Nanobody replacements at the surface of a ThiS family protein

This site asks a binder to cover exposed leucine, isoleucine and valine side chains that lie among acidic residues, mostly on loops. Burying the greasy groups pays, but stripping water from a carboxylate or a backbone amide costs something unless a polar partner takes its place. The target is a ThiS family protein from Syntrophorhabdus sp. PtaU1.Bin050, and the binder is a nanobody.

Target sequence: MQIKIRPNIEVPEIPQAIELDEGACLRDALLVVTPQLVDAKTGKYRDDPDIWEVTLNGISIYALPKGLETRMKEGDAIGMELILISGG

Starting nanobody: QVQLVESGGGLVQAGGSLRLSCAASGFTTDDLIVYWYRQAPGKEREWVAAISTGTGYTRYADSVKGRFTISRDNAKNTVYLQMNSLKPEDTAVYYCNVLELISSTKGERYWGQGTQVTVSA

Folding the sequences together gives this model.
Amino acid sequence: MQIKIRPNIEVPEIPQAIELDEGACLRDALLVVTPQLVDAKTGKYRDDPDIWEVTLNGISIYALPKGLETRMKEGDAIGMELILISGG
Amino acid sequence: QVQLVESGGGLVQAGGSLRLSCAASGFTTDDLIVYWYRQAPGKEREWVAAISTGTGYTRYADSVKGRFTISRDNAKNTVYLQMNSLKPEDTAVYYCNVLELISSTKGERYWGQGTQVTVSA
């Protein structure tokens, strides 16, 4: 299934789309897109200056009932906002 | 041609200080986010500090807060990392990294080659 990635700043290390297997969760997607930001064992954000605020279809990951375990669907959009450039 | 040159690494005793420099040139804009990362042998690269040259906003990893200071010389394209109260755990290769903000929606990322910092007990 194809997942769209929508960063507020396009950077070479972040793709505009990824392909995931059926049954993949948001953690799986983030491990592909930003492996340095997500601890693979715990599924939590690492302390990183490129703190991308992450949303799934416009909903903050902290507001998702299942968090990073949320099942992905074809055409889902992962939003990413690099907060350091917004002036704090 | 973009160039990043790190310097200032070396051997220092625990409790000592070092100042790293990242000299940046060849950028098409002066709107940069400059980062320091470090990588110890057998470990993943980790972020240390960041500064926005446009806003002056700074951030630090928890492990270095109160000991390290990132700064920029306004007259030069040089960013500094002042490292005080150094510990053996700070031993690593330190890398300069730049995100150049080309436009409101696009950035380009560049890495330096690194400078070794070794802190002896």

Nothing here is measured: the structures are computed, and each change in binding reflects how a model judges the predicted interface. Numbering runs sequentially along each chain, without an antibody scheme. Each mutant is built on and compared with the best design so far, which I call the reference.

Mutant 1. For the binder carrying Gly107Val, association with the target is predicted to be disfavored relative to the reference. Gly107, in CDR3, hydrogen bonds backbone to backbone with target Glu10. With valine the model finds no reliable placement for the binder. A branched side chain may crowd this close approach or restrict the loop's shape. The starting design remains the reference.

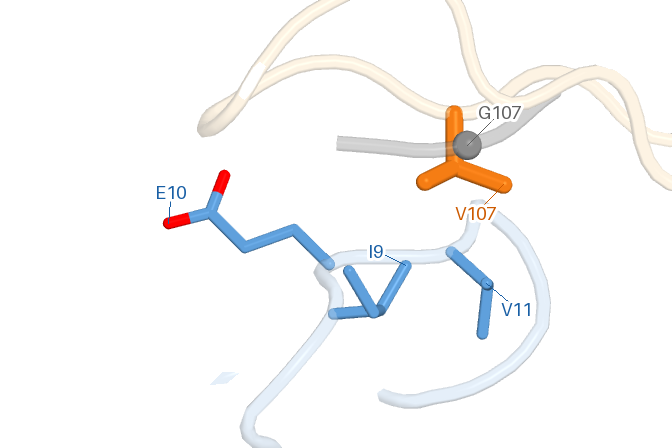
Gly107Val is laid onto the earlier pose near target Ile9, Glu10 and Val11, with the old side chain in gray, the new one in orange and target residues in blue. In every panel, a dashed line is a polar contact in that particular model; a bond that most other predictions lack is treated as absent in the text.

Mutant 2. If the binder takes on Tyr35Phe, its predicted engagement with the target is roughly preserved. Tyr35, in CDR1, lies against target Pro49 and Asp50 and hydrogen bonds to the latter. Without the hydroxyl, the pose shifts and the ring settles on target Ile51. Binder Trp47 and Arg59 pick up target Ile51 and Ile83 respectively, while binder Arg109 loses its salt bridge to target Asp50. Gains and losses seem to cancel, and the replacement is not kept.

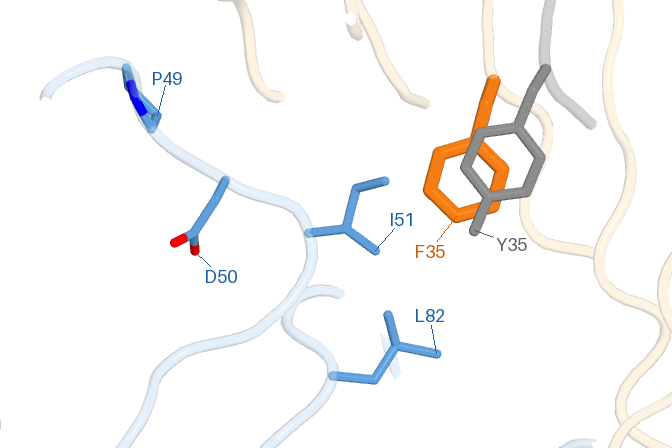
Tyr35Phe is shown with target Pro49, Asp50, Ile51 and Leu82.

Mutant 3. The way I read the prediction, Arg109Phe is a large gain for binding. The CDR3 arginine forms salt bridges with target Glu13 and Asp50. In a shifted pose, phenylalanine instead nestles against target Val11, Glu13, Ile51 and Leu82. Binder Tyr35 moves onto target Ile51, binder Tyr37 takes over hydrogen bonding to target Asp50, and binder Leu101 reaches target Ile9. Covering this hydrophobic patch is apparently worth more than the ion pairs, which compete with water. This becomes the reference.

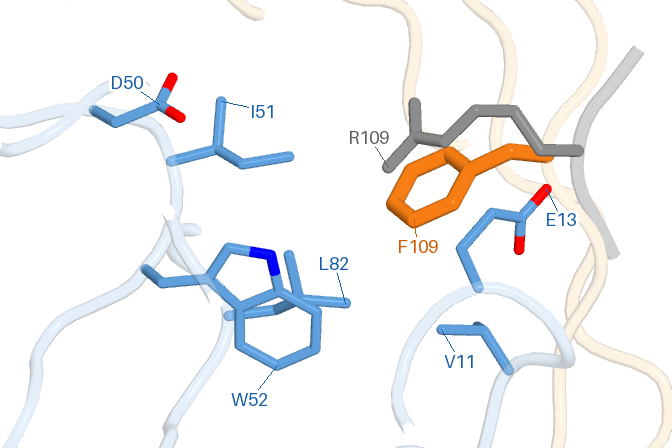
Arg109Phe is shown with target Val11, Glu13, Asp50, Ile51, Trp52 and Leu82.

Mutant 4. With Thr29Ser, Tyr57Ile and Phe109Arg together, the modelled association is weaker than the reference's. Position 29 has no lasting target contact either way, and Ile57 in CDR2 rests on target Leu84, which the tyrosine only grazes. Arg109 recovers the salt bridge to target Glu13 but gives up Val11, Ile51 and Leu82, and binder Tyr37 loses its hydrogen bond. Given mutant 3, I suspect position 109, though these replacements are not separated. None is kept.

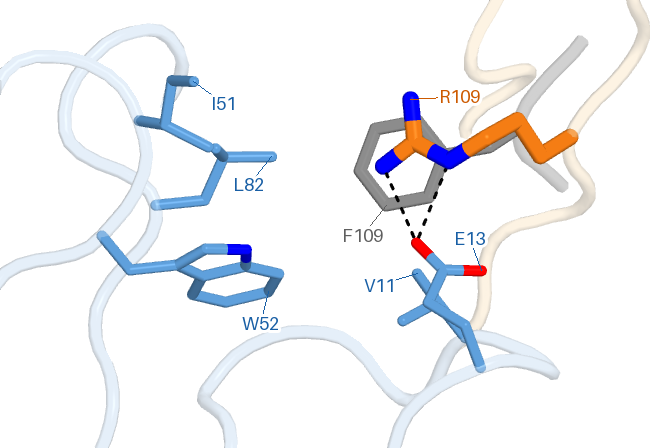
Phe109Arg is shown with target Val11, Glu13, Ile51, Trp52 and Leu82.

Mutant 5. Should the binder take on Val34Thr, its computed engagement stays about the same. Neither residue at this CDR1 position makes steady contact with the target, and the two have similar shapes, so the interface has little to notice. Valine stays.

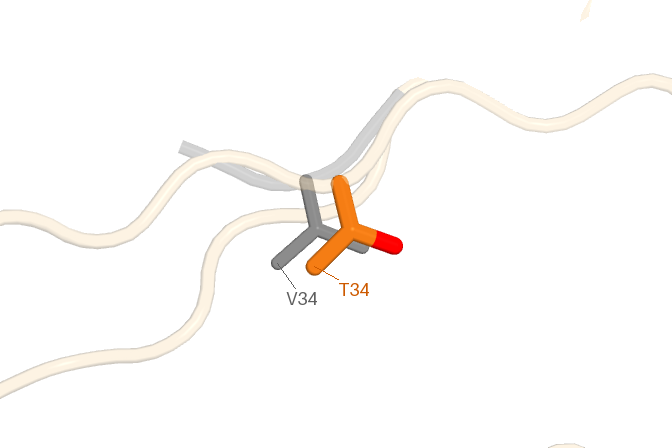
Val34Thr is shown with no target residue close enough to draw.

Mutant 6. As I see the model's result, combining Leu99Gly, Glu108Phe and Phe109Tyr is a large loss for binding. In the reference CDR3, Leu99 lightly brushes target Val11, Leu82 and Ile85, Glu108 skims Val11, and Phe109 fills the hydrophobic patch. The mutant has no dependable pose. Glycine could leave a cavity or loosen the loop, and the tyrosine hydroxyl could be buried without a partner, but no single replacement can be blamed. All are dropped.

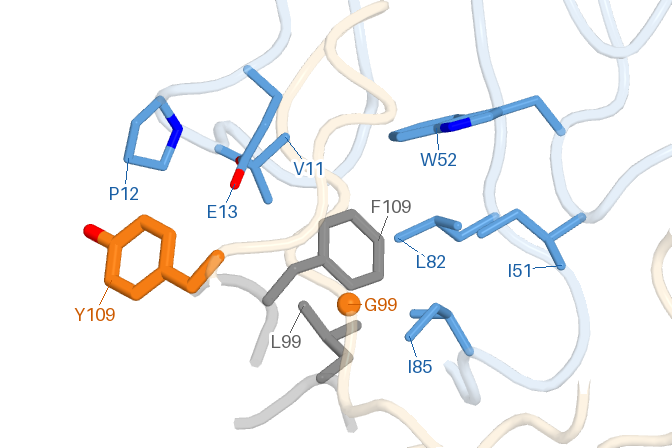
Phe109Tyr and Leu99Gly are laid onto the earlier pose near target Val11, Ile51, Trp52, Leu82 and Ile85.

Mutant 7. For the binder carrying Arg59Glu, Thr105Lys and Phe109Glu, association is predicted to be strongly disfavored. In the reference, Arg59 in CDR2 pairs with target Glu53 and lies along Ile83, while Thr105 in CDR3 bonds through its backbone to target Glu10. The mutant cannot be docked with confidence. Plausibly Glu59 turns attraction into repulsion and Glu109 puts charge on a greasy patch beside target Glu13, although the individual costs are unknown. The reference stands.

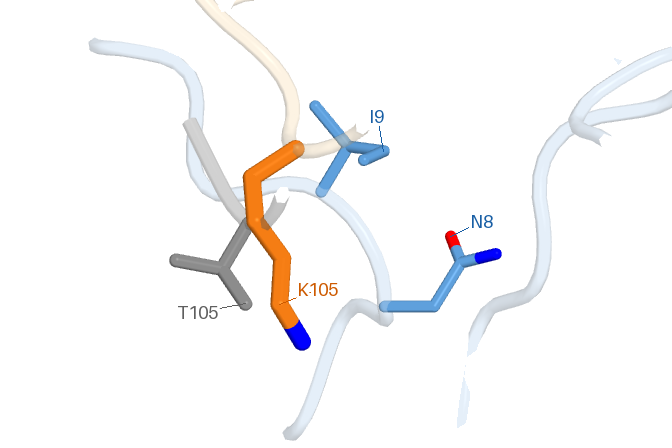
Thr105Lys is laid onto the earlier pose near target Asn8 and Ile9.

Mutant 8. If the binder takes on Gly107Ser, its engagement will likely be severely impaired in the model. As with valine, no trustworthy pose replaces the one in which the glycine backbone meets target Glu10. Serine is small and polar, so branching and greasiness are unlikely to be the whole problem. Glycine is retained.

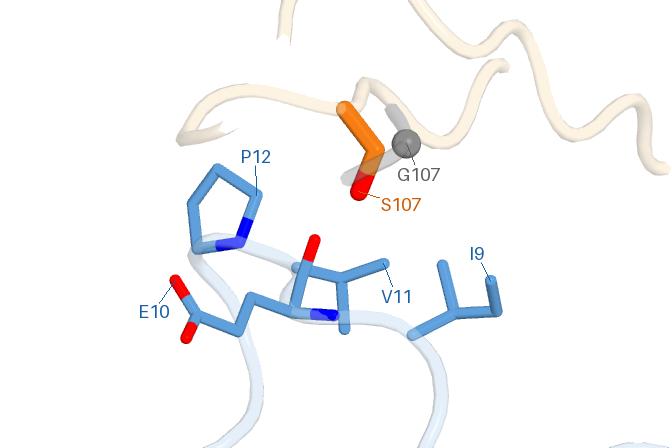
Gly107Ser is laid onto the earlier pose near target Ile9, Glu10, Val11 and Pro12.

Mutant 9. To my eye, Leu99Trp is a major predicted loss for binding. Leucine sits loosely by target Val11, Leu82 and Ile85, whereas tryptophan appears in a different pose, touching target Thr34 and Tyr45 and hydrogen bonding to that tyrosine. I infer that the indole does not fit the original space, so light contact need not mean spare room. Leucine stays.

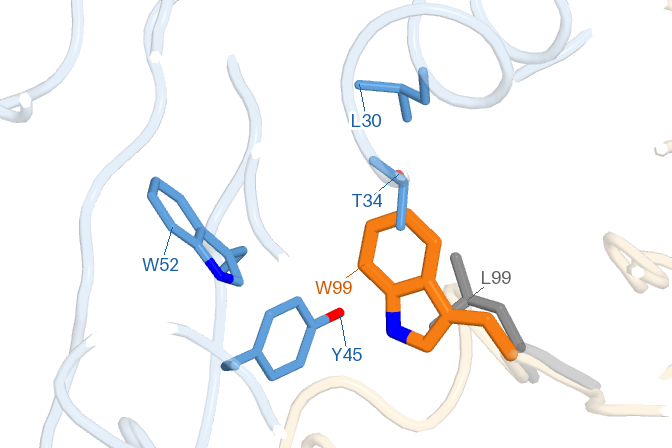
Leu99Trp is shown with the old binder laid onto the new pose, near target Leu30, Thr34, Tyr45 and Trp52.

Mutant 10. With Thr58Val, Thr105Asn and Phe109Lys, the computed association falls far below the reference's. Thr58 in CDR2 makes only glancing contact with target Leu84, and Thr105 binds target Glu10 through its backbone. No convincing pose emerges for the mutant. Trading the ring on the hydrophobic patch for a charged lysine is my leading suspect, but the other replacements may contribute. None is carried forward.

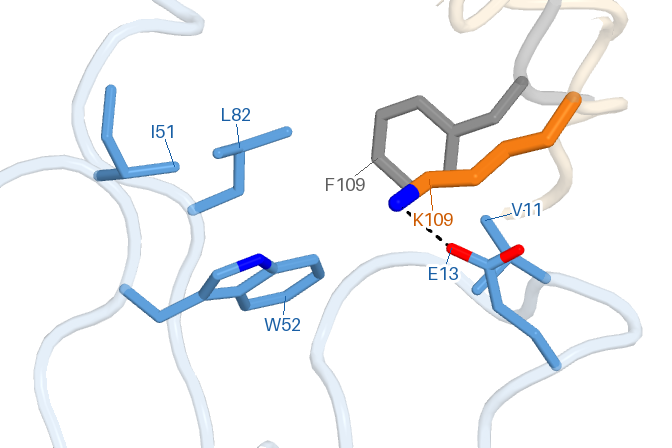
Phe109Lys is shown with target Val11, Glu13, Ile51, Trp52 and Leu82.

Mutant 11. If the binder takes on Leu99Arg, its predicted engagement is badly impaired. The model gives no settled pose once a long, charged side chain replaces the leucine beside target Val11, Leu82 and Ile85. Taken with tryptophan, this suggests the position needs a nonpolar residue of moderate size, however acidic the wider surface is. The reference is unchanged.

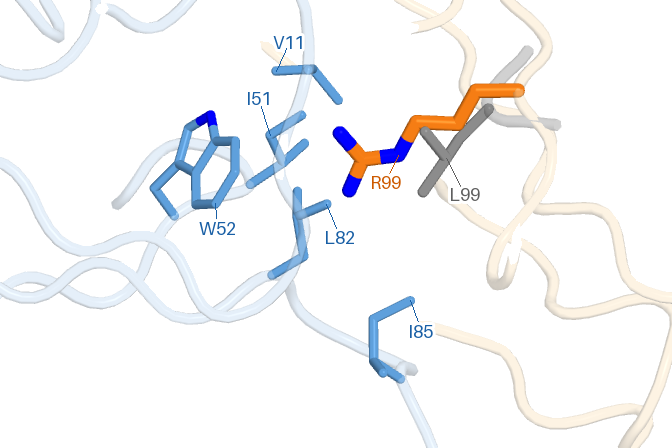
Leu99Arg is laid onto the earlier pose near target Val11, Ile51, Trp52, Leu82 and Ile85.

Mutant 12. My reading is that Gly107Asn is a loss for modelled binding. The binder adopts another pose, where Asn107 bonds backbone to backbone with target Asp50 and leans on Trp52. These contacts come at the expense of the original pairing with target Glu10 and apparently do not repay it. Asparagine is not kept.

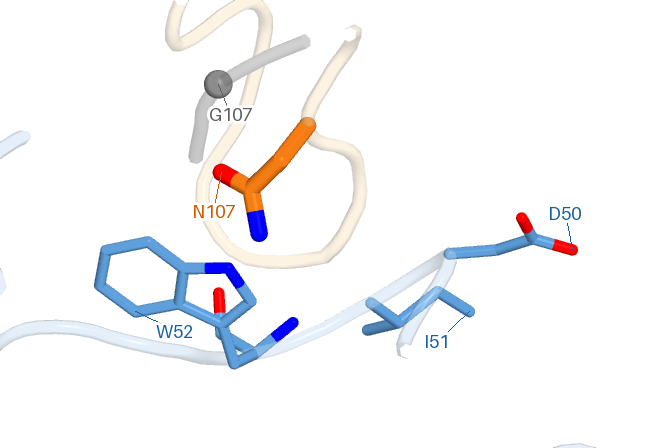
Gly107Asn is shown with the old binder laid onto the new pose, near target Asp50, Ile51 and Trp52.

Mutant 13. For the binder carrying Gly107Ala, predicted association is heavily disfavored. Adding just a methyl group where the backbone meets target Glu10 leaves the pose uncertain. Valine, serine, asparagine and alanine all lose, with no trend in size, so the position probably needs either glycine's lack of a side chain or its backbone freedom. Glycine remains.

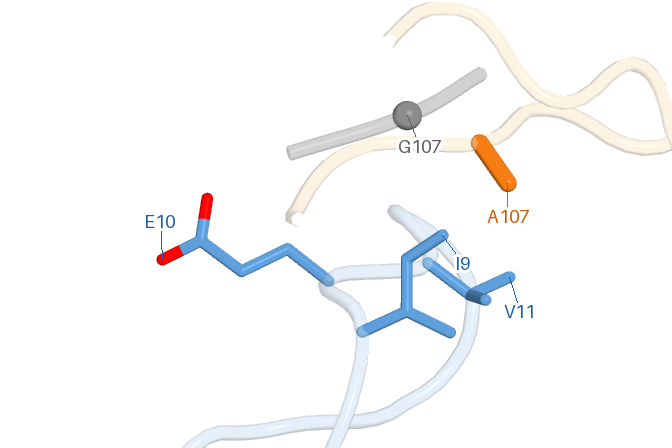
Gly107Ala is shown with target Ile9, Glu10 and Val11.

Mutant 14. If the binder takes on Ser52Asn, its engagement is expected to be enhanced. The CDR2 serine hardly reaches target Leu84, while the longer asparagine hydrogen bonds to that residue's backbone. Binder Tyr35 also gains a hydrogen bond to the backbone of target Ile83. The likely benefit is that main-chain polar groups in this greasy stretch now have partners. This is the new reference.

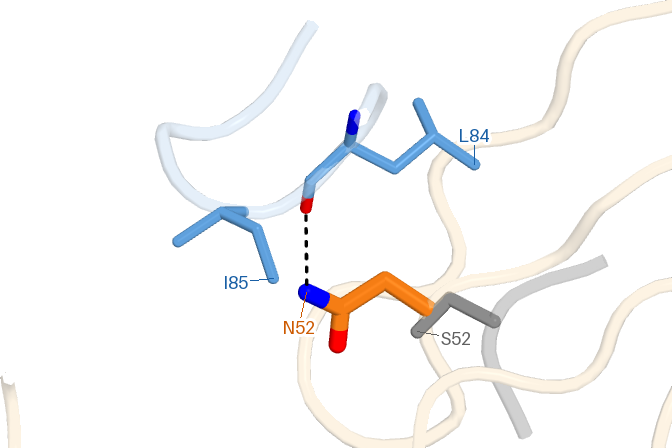
Ser52Asn is shown with target Leu84 and Ile85.

Mutant 15. The way I see it, Tyr35Phe on this reference is a predicted loss for binding. Tyrosine now contacts target Ile51 and Ile83 and bonds to the Ile83 backbone. Phenylalanine touches Ile51 and Leu82 but cannot make that bond. Binder Tyr37 also loses its hydrogen bond to target Asp50, and binder Phe109 comes off target Leu82. The same replacement is neutral in mutant 2, so the hydroxyl's value seems to depend on its surroundings. It is not adopted here.

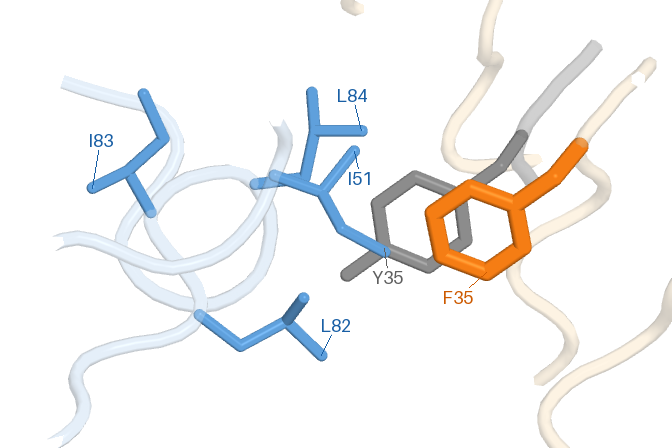
Tyr35Phe is shown with target Ile51, Leu82, Ile83 and Leu84.

Mutant 16. For the binder carrying Thr29Ser, Tyr35Phe and Glu108Phe, the computed association is favored over the reference. Ser29 stays clear of the target, and Phe35 keeps target Ile51 and Ile83 without the hydrogen bond. Phe108 lies on target Pro12, whereas the glutamate only skims Val11. Binder Asn52 and Leu99 close in on target Leu84 and Leu82 respectively, though Phe109 loses Leu82. Since Tyr35Phe alone hurts, Phe108 is the likeliest contributor, covering a proline and removing an acid near an acidic loop, but it is never tested alone. All three are kept.

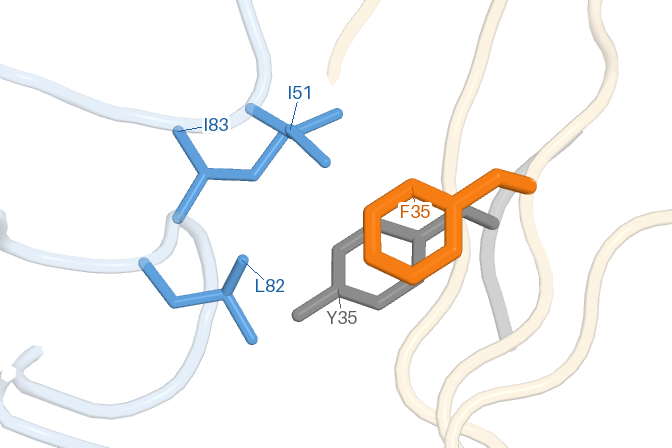
Tyr35Phe is shown with target Ile51, Leu82 and Ile83.

That mutant is the best design overall, carrying Thr29Ser, Tyr35Phe, Ser52Asn, Glu108Phe and Arg109Phe. Its predicted binding is far better than the starting nanobody's, although the model is only moderately confident of the interface.

Final nanobody: QVQLVESGGGLVQAGGSLRLSCAASGFTSDDLIVFWYRQAPGKEREWVAAINTGTGYTRYADSVKGRFTISRDNAKNTVYLQMNSLKPEDTAVYYCNVLELISSTKGFFYWGQGTQVTVSA

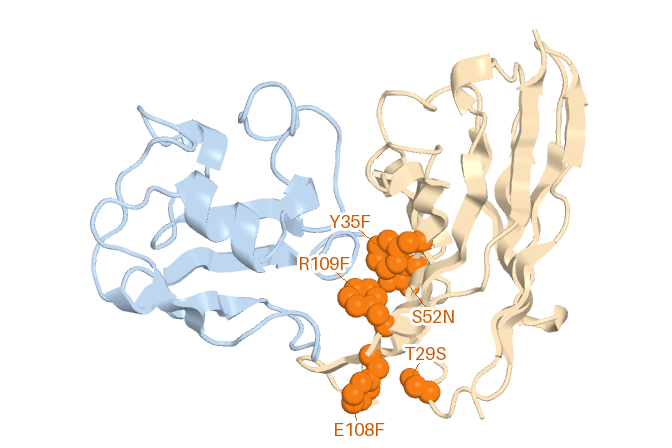
The whole final complex is shown with the target in pale blue, the binder in pale orange and side chains that differ from the start as orange spheres.

For this target, the predictions favor hydrophobic cover held in register by backbone hydrogen bonds. The clearest preferences are phenylalanine at binder position 109, against target Val11, Glu13, Ile51 and Trp52; glycine at 107, which joins Thr105 in pairing with the target Glu10 backbone; leucine at 99, beside target Leu82; and asparagine at 52, reaching the target Leu84 backbone.

With less direct evidence, they favor a ring at binder position 108 over target Pro12, and an aromatic at 35 against target Ile51 and Ile83, where the hydroxyl's worth depends on context. Binder Ile33, Trp47 and Leu101 extend the nonpolar cover, while binder Arg59 and Glu44 pair with target Glu53 and Arg46, though none of these is tested alone. The predictions argue against a side chain at binder position 107, bulk or charge at 99, and charge at 109, even where a salt bridge is on offer.